# Editing a minibinder against a glutamyl-tRNA amidotransferase

Let's begin with the surface that the binder covered: a stretch of helices where small hydrophobic patches lay among acidic and basic side chains. It belonged to our target, the glutamyl-tRNA amidotransferase from Katanobacteria, or possibly one domain of it.

Here is the target sequence: MPYNNNMIRDTIKSDVITALKAGEKEKASFLRVLVSEMQMLELTLKSQNKELTDDDALTVLKKEVKRRKEAIEIYTTAGESNKVLKEESEIAIISEYLPEQIGEDAIKEIVEHVISENPDADFGTIMKAVMAQTKGQADGNIVRNIVQTQLLT

And here is the starting binder, 77 residues long: MSERTRALLERRERDEALRYLEIFRRFRDEDGGDWDEFLDVMDPFPGDFADRLAEAFEENEDLDLDDLRELVEEFEF

Modelled complex:
């Protein structure tokens, strides 16, 4: 029997207990949502003779962030400000388990550097170079917006 | 509120209710919990659906997950 292959899921499971002991019931409840999503993916993978990996757990977390960002757009349009705040707090919790992401200012500096070294390059070439340099630690939508803005300058 | 925004809101809240029901199933099946314990630990459902759920439990204390899934499918979020 293989022992545990997934440190992220186990950390989140341990943090459920920590949150309950701290009286943080809403946080514990949300962390259980994350664990449940990972367990559902694990069952699917096991039916294919595959194990849940940390990369799979990260994929779940990134999808959960995207889902909440989409919900924020809906709730904002509907005037549901308390639900927006709840979604934002859940994104903040998820972010604790994601690899450290480089900030927008650091992305701007990378984009400026890439453009300065490739003054004749088109958007696609710049995007490819920036995404390679950030090694997946930058949100592709943020990078795209910054590249588009700086190429217009 | 536009009809498109209302449709997106309804779909989002229905999807969330379905996800909370699956979490309850796991909590009950894997942790030995029950419905009252689930409600104490989590704030599981959109407000109007929570009221409908409370009404359904007053009508039938023995609701099963298929009954609850039908409530989610039929509810106008």
């Amino acid at each position: 029997m293989p022992y545990n292959n997934n440190m992220i899921r186990d950390t989140i499971k341990s943090d459920v207990i920590t949150a309950l002991k701290a009286g943080e019931k809403e946080k514990a409840s949300f962390l259980r949502v994350l664990v449940s999503e990972m367990q559902m993916l694990e069952l699917t993978l096991k039916s294919q003779n595959k194990e849940l990996t940390d990369d799979d757990a990260l994929t779940v977390l990134k999808k959960e962030v995207k889902r909440r960002k989409e919900a924020i757009e809906i709730y904002t349009t509907a005037g549901e400000s308390n639900k927006v705040l709840k979604e934002e707090s859940e994104i903040a919790i998820i972010s604790e388990y994601l690899p450290e992401q480089i900030g927008e200012d650091a992305i701007k500096e990378i984009v400026e550097h890439v453009i300065s070294e490739n003054p004749d390059a088109d958007f696609g070439t710049i995007m490819k170079a920036v995404m390679a340099q950030t090694k997946g630690q930058a949100d592709g939508n943020i990078v795209r917006n910054i590249v588009q803005t700086q190429l217009l300058t | 509120m536009s009809e498109r925004t209302r449709a997106l809101l309804e779909r989002r809240e229905r999807d969330e209710a379905l996800r909370y029901l699956e979490i309850f199933r796991r909590f009950r099946d894997e942790d030995g919990g029950d419905w009252d314990e689930f409600l104490d630990v989590m704030d599981p459902f959109p407000g109007d659906f929570a009221d409908r759920l409370a009404e359904a439990f007053e009508e039938n204390e023995d609701l099963d997950l298929d009954d609850l899934r039908e409530l989610v499918e039929e509810f106008e979020f």

The binder's first helix supplied most of the interface. Its L8 and L9 rested on target I74, its Y20 and I23 covered target V33, and its R12, E13 and R19 formed salt bridges.

Keep in mind that every structure, and the effect of every edit, was computed rather than measured. Each trial was built on and compared with the best design so far, which I'll call the working design.

## Trial 1: R19Q + I23N

With R19Q + I23N, the design was expected to be a weaker binder, and it was set aside. Binder R19 had formed salt bridges with target E37 and E64, while I23 lay against target V33. Neutral amides plausibly cost both charge pairing and hydrophobic contact, but the variant could not be placed reliably.

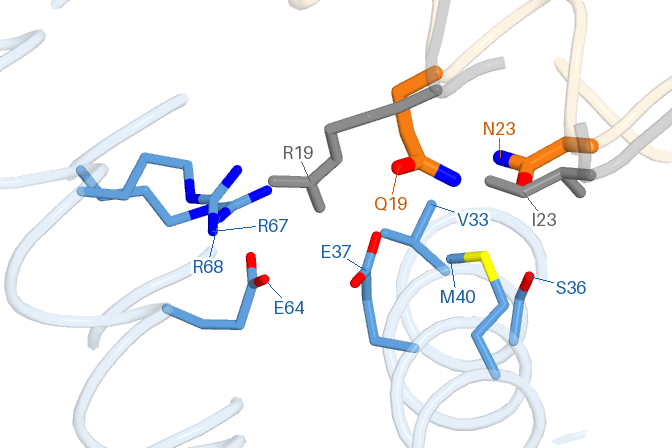
R19Q + I23N overlaid on the earlier pose near target V33, E37 and E64, with old side chains gray, new ones orange and target residues blue. In every panel, a dashed line is a polar contact in that particular model; the text goes by what most predictions agree on, which may be fewer bonds.

## Trial 2: E13K + D43M

E13K + D43M gave what was expected to be a weaker binder. Binder E13 had paired with target K83, so a lysine there may have been repelled. D43, on the binder's second helix, had only grazed the target. Without a dependable pose, that explanation remained tentative.

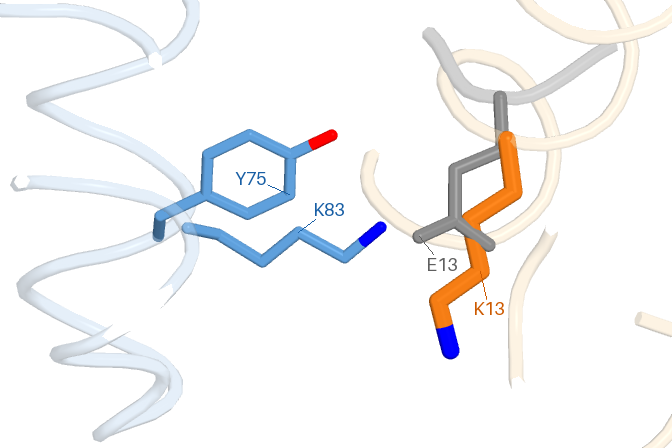
E13K beside target Y75 and K83.

## Trial 3: L9I + R12Y

The L9I + R12Y variant was expected to be a stronger binder and became the working design. Binder I9 kept the leucine's contacts with target I74 and Y75. Y12 traded a salt bridge to target E87 for a hydrogen bond and settled against target A71, Y75 and E87. Nearby, binder E16 gained a salt bridge to target R68, while T5 lost its contacts. A ring tipped with a hydroxyl seemed to suit this partly polar patch, though neither edit was tested alone.

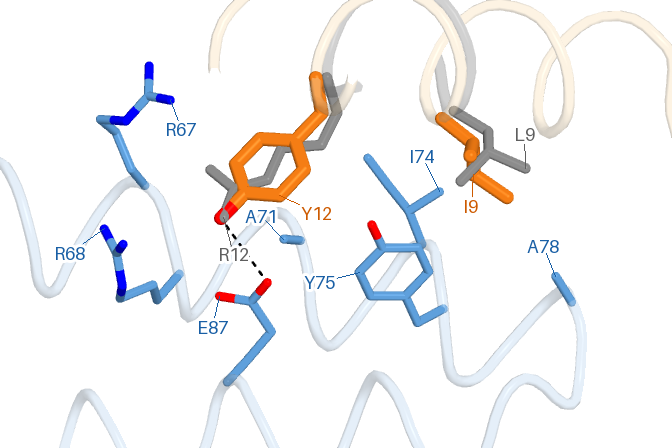
L9I + R12Y among target A71, I74, Y75 and E87.

## Trial 4: E22R + D48E

E22R + D48E left expected binding about the same and was not kept. Binder E22 had only brushed target M40, whereas R22 leaned on it and paired with target E37. Loop position 48 stayed off the interface. Binder R26 lost contact with target Q39, which may have offset any gain.

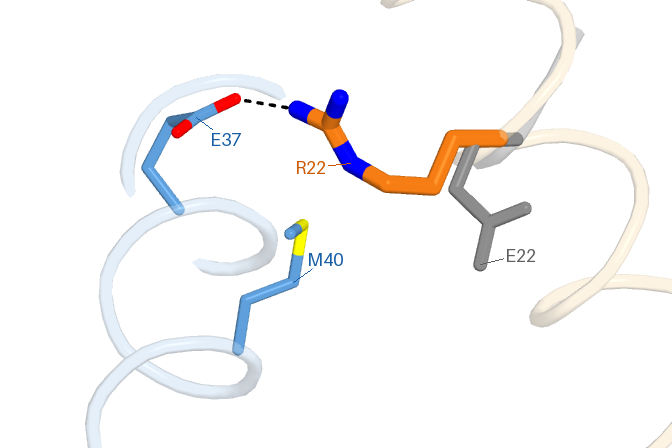
E22R with target E37 and M40.

## Trial 5: Y12M + R19K + E22R

After Y12M + R19K + E22R, the design was expected to be a far weaker binder. No trustworthy pose emerged. Methionine could not reproduce binder Y12's hydrogen bond to target E87, and lysine kept R19's charge but changed the group facing target E37 and E64. Since E22R had just been tolerated, I'd suspect the other edits or the combination.

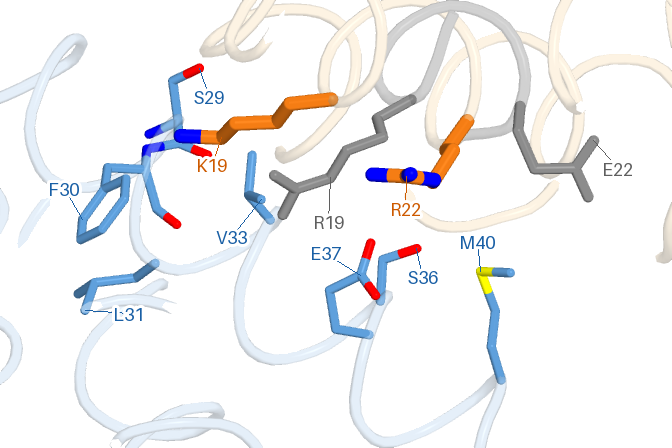
R19K + E22R overlaid on the earlier pose near target V33, E37 and M40.

## Trial 6: M1P + M42L

M1P + M42L was expected to bind about as well as the working design, which stayed in place. At the binder's tip, proline touched target A78 just as methionine had. On the second helix, L42 kept target S29 but lost R32, and binder R26 again left target Q39. Neither methionine appeared essential.

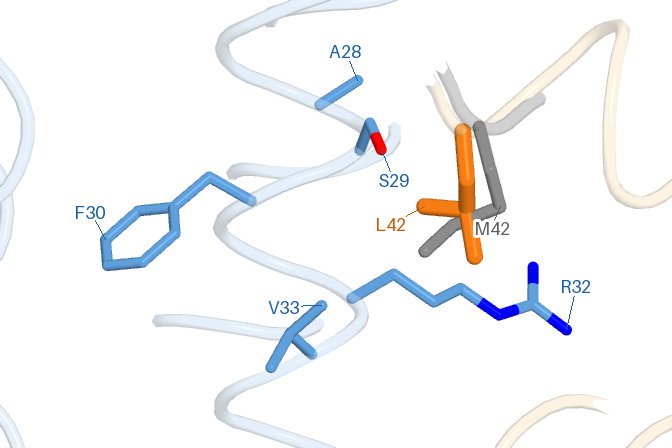
M42L near target S29 and R32.

## Trial 7: M1F + E13S + E16D

The expectation for M1F + E13S + E16D was a far weaker binder. Binder M1 had touched target A78, E13 had engaged target Y75 and K83, and E16 had paired with target R67 and R68. Serine removed one charge and aspartate shortened the reach of another, possibly undoing that network, but the new contacts were too uncertain to read.

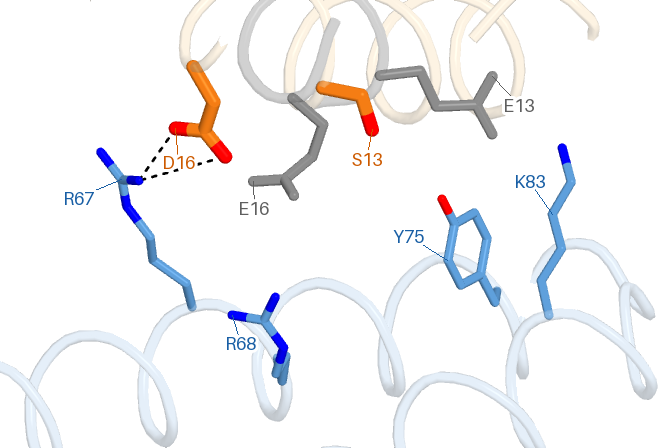
E13S + E16D with target R67, R68, Y75 and K83.

## Trial 8: E16R + I23A + E59R

E16R + I23A + E59R was expected to make a stronger binder, and all three edits were carried forward. Notice how binder position 16 switched partners. Glutamate had paired with target R67 and R68, while arginine reached target E87 and E90, despite the positive R68 and K86 nearby.

The smaller A23 sat against target R32 and V33, and binder Y20 gained contacts with target S29 and F30 and a hydrogen bond to E90. Perhaps less bulk let the helix settle differently, although the credit could not be divided. Position 59, on the binder's third helix, made no lasting contact.

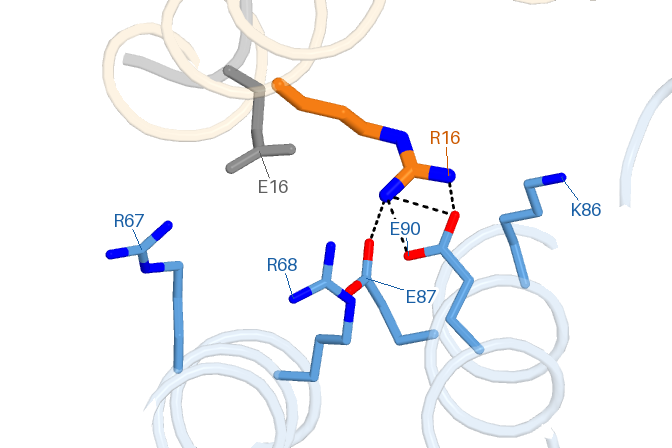
E16R among target R67, R68, K86, E87 and E90.

## Trial 9: R19L + G47E

With R19L + G47E, a weaker binder was expected. Binder L19 still touched target E37, but it lost arginine's salt bridge there and its contact with target R67. Loop position 47 stayed clear of the target, so the missing charge pair was the likelier cause.

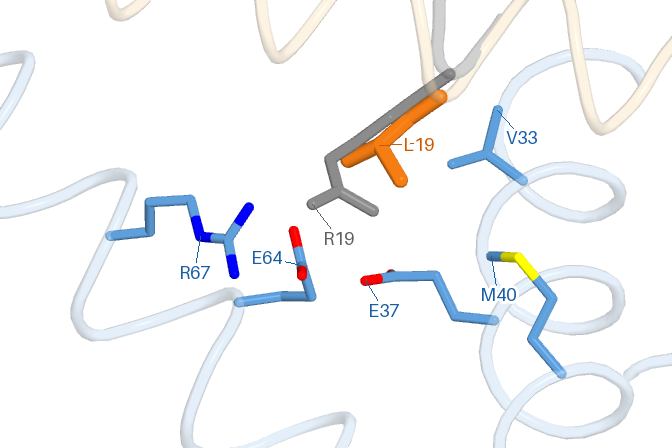
R19L near target E37, E64 and R67.

## Trial 10: R16S + R19K + D31N

R16S + R19K + D31N made little difference to expected binding and was not adopted. Binder S16 gave up arginine's salt bridges but hydrogen-bonded to target R67, and K19 paired with target E37 and E64. N31 lost aspartate's hold on target V16, L20 and R32, while binder F27 picked up target V16 and I17. Gains and losses may have cancelled, and lysine could evidently serve at position 19 in this setting.

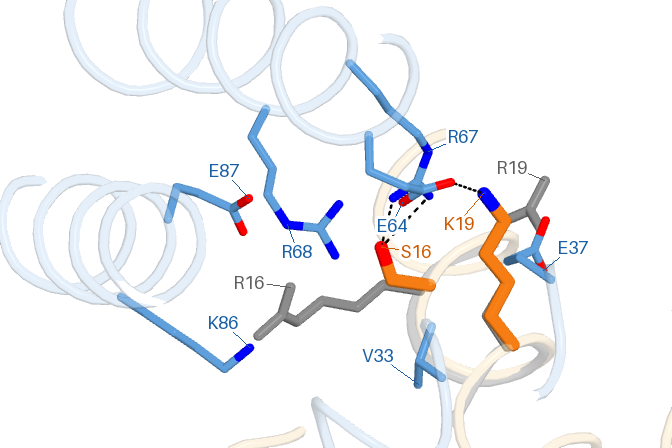
R16S + R19K with target E37, E64, R67 and E87.

## Trial 11: R19L + F38Y + D40A

The design carrying R19L + F38Y + D40A was expected to be a weaker binder. L19 lay against target V33 and E37 without a salt bridge. On the binder's second helix, A40 lost aspartate's pairing with target K25, and position 38 lost a marginal contact. Binder Y20 also slipped off target S29 and F30. Hydrophobic side chains seemed poor substitutes for those charge pairs.

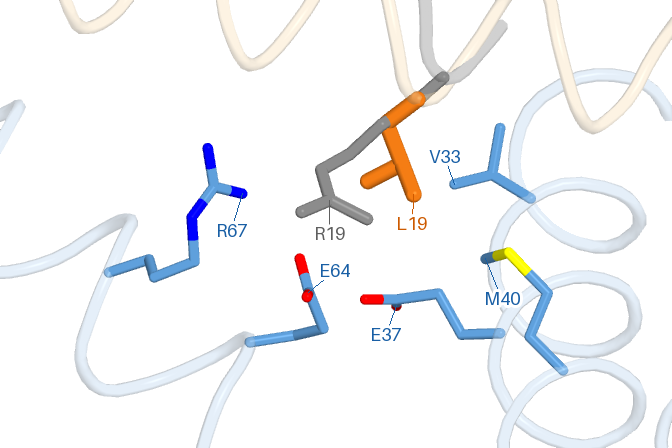
R19L beside target V33, E37 and R67.

## Trial 12: E13L + R16M + G33W

E13L + R16M + G33W was expected to yield a far weaker binder. The first two edits removed the charges that had paired with target K83, E87 and E90. The third put a large ring into a binder loop near target L20 and R32. Either lost pairing or crowding could have mattered, and no reliable pose was available to distinguish them.

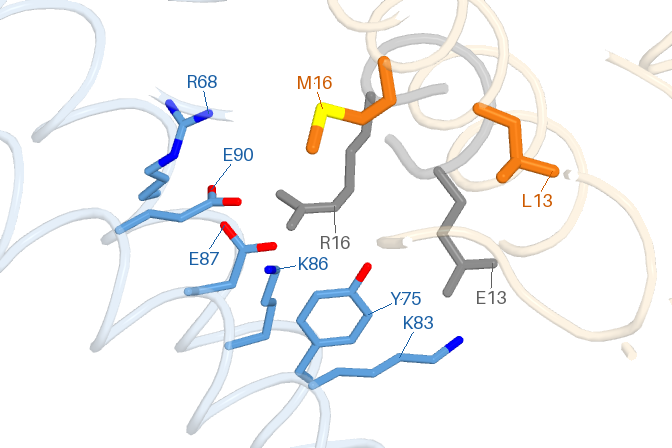
E13L + R16M overlaid on the earlier pose near target Y75, K83, E87 and E90.

## Trial 13: E13R + R19F + F38L

For E13R + R19F + F38L, the prediction was a far weaker binder. Binder R13 brought a positive charge to the position facing target K83, and F19 could not form a salt bridge with target E37. F38 had scarcely met the target, so I'd look to the first two edits, although the variant's placement was uncertain.

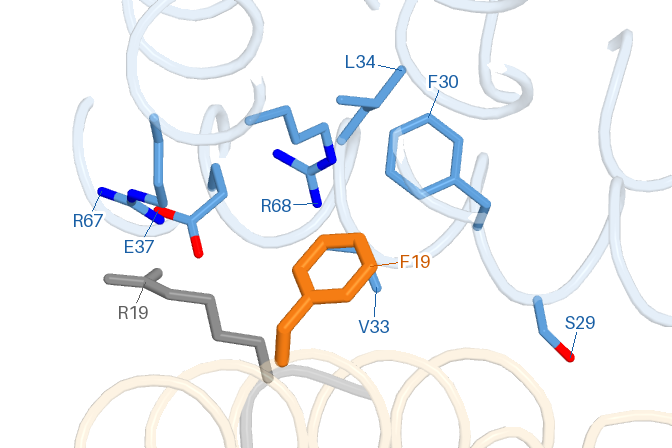
R19F overlaid on the earlier pose near target V33, E37 and R67.

## Trial 14: E13I + F27N + D40I

The E13I + F27N + D40I variant was expected to be a far weaker binder. Binder I13 lost both the hydrogen bond to target Y75 and the salt bridge to K83. N27 only skimmed target V35, S36 and Q39, where the phenyl ring had rested, and I40 let go of target K25. Three separate attachment points loosened together, so none could take the blame alone.

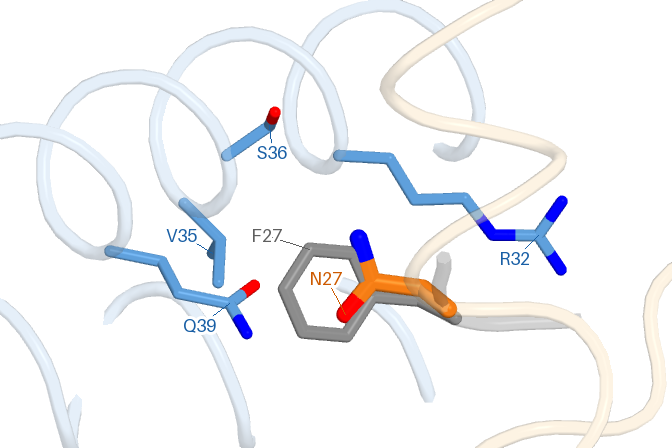
F27N with target R32, V35, S36 and Q39.

## Trial 15: Y12Q + R16E + Y20I

Y12Q + R16E + Y20I produced what was expected to be a weaker binder. Binder Q12 still touched target A71 and Y75 but lost the hydrogen bond to E87. E16 regained target R68, at the price of sitting near the negative E90. I20 kept only target V33, losing S29, F30 and the hydrogen bond to E90. Both tyrosines had combined packing with hydrogen bonding, which their replacements apparently could not match.

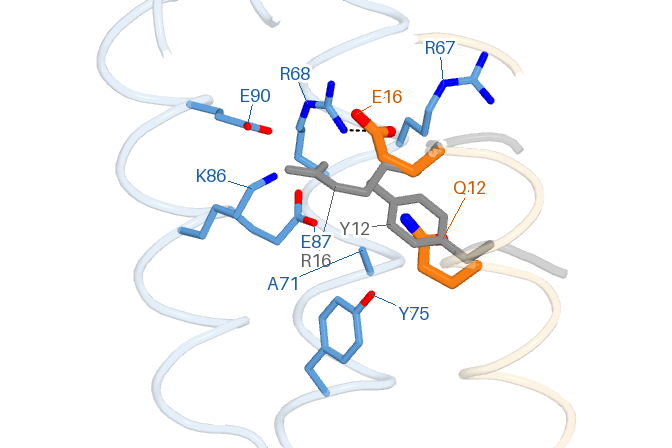
Y12Q + R16E among target R68, A71, Y75, E87 and E90.

## Trial 16: I9V + A23V

With I9V + A23V, the design was expected to be a weaker binder. Binder V9 retained target I74 and Y75, and V23 even added target S36. But look one turn away: binder Y20 lost target S29, F30 and E90, the very contacts gained when alanine arrived. That suggested a larger residue at position 23 kept Y20 from seating, though I9V may have contributed.

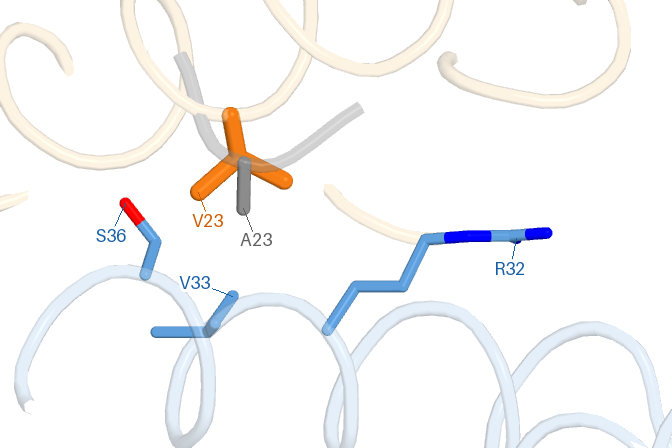
A23V against target R32, V33 and S36.

## Trial 17: D15Q + P44E

D15Q + P44E was expected to give a stronger binder, and both edits were kept. Binder D15 had hardly reached target R67, whereas the longer glutamine hydrogen-bonded to it. On the second helix, P44 had made no stable contact, but E44 formed a salt bridge with target K86, despite the nearby E90. Either new contact could have helped, as could removing a proline from a helix.

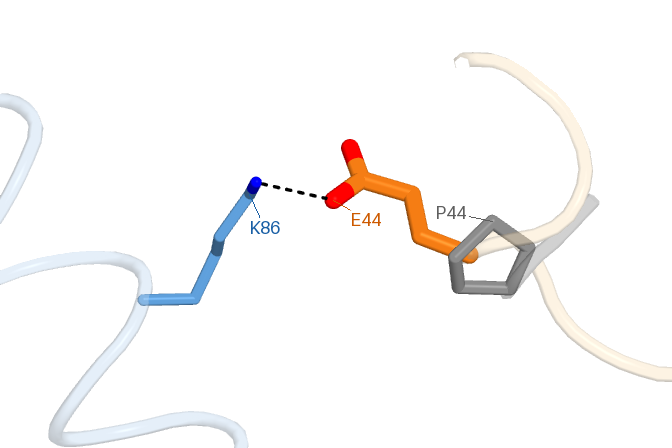
P44E beside target K86.

## L9I + R12Y + D15Q + E16R + I23A + P44E + E59R

That brought us to the best design of the run, which combined trials 3, 8 and 17 and was expected to be a far stronger binder than the start, with a confidently modelled interface.

Here is its sequence: MSERTRALIERYERQRALRYLEAFRRFRDEDGGDWDEFLDVMDEFPGDFADRLAEAFERNEDLDLDDLRELVEEFEF

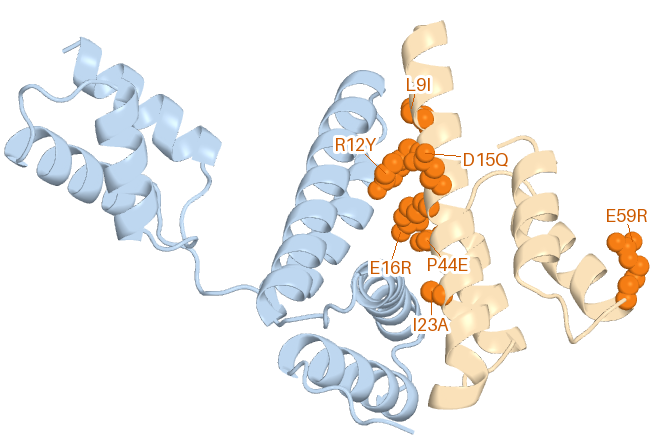
The whole final complex, with the target pale blue, the binder pale orange and side chains that differ from the start as orange spheres.

So what did this target want from a binder? Bearing in mind that edits always came in groups, the predictions favored a first helix that mixed packing with well-placed polar groups. For packing, that meant a hydrophobic residue at binder position 9 against target I74 and Y75, tyrosines at 12 and 20 that also hydrogen-bonded to target E87 and E90, a small residue at 23, and phenylalanine at 27.

Among the charges, they favored glutamate at binder position 13 for target Y75 and K83, and a positive residue at 19 for target E37. Arginine suited position 16, although serine was tolerated in one combination. Binder Q15 reached target R67, and acids at binder positions 40 and 44 met target K25 and K86.

The predictions went against every variant that replaced binder E13, removed the charge at 19 or 40, gave up an aromatic ring at 12, 20 or 27, or enlarged A23. Above all, they argued against trading this interface's salt bridges for hydrophobic side chains.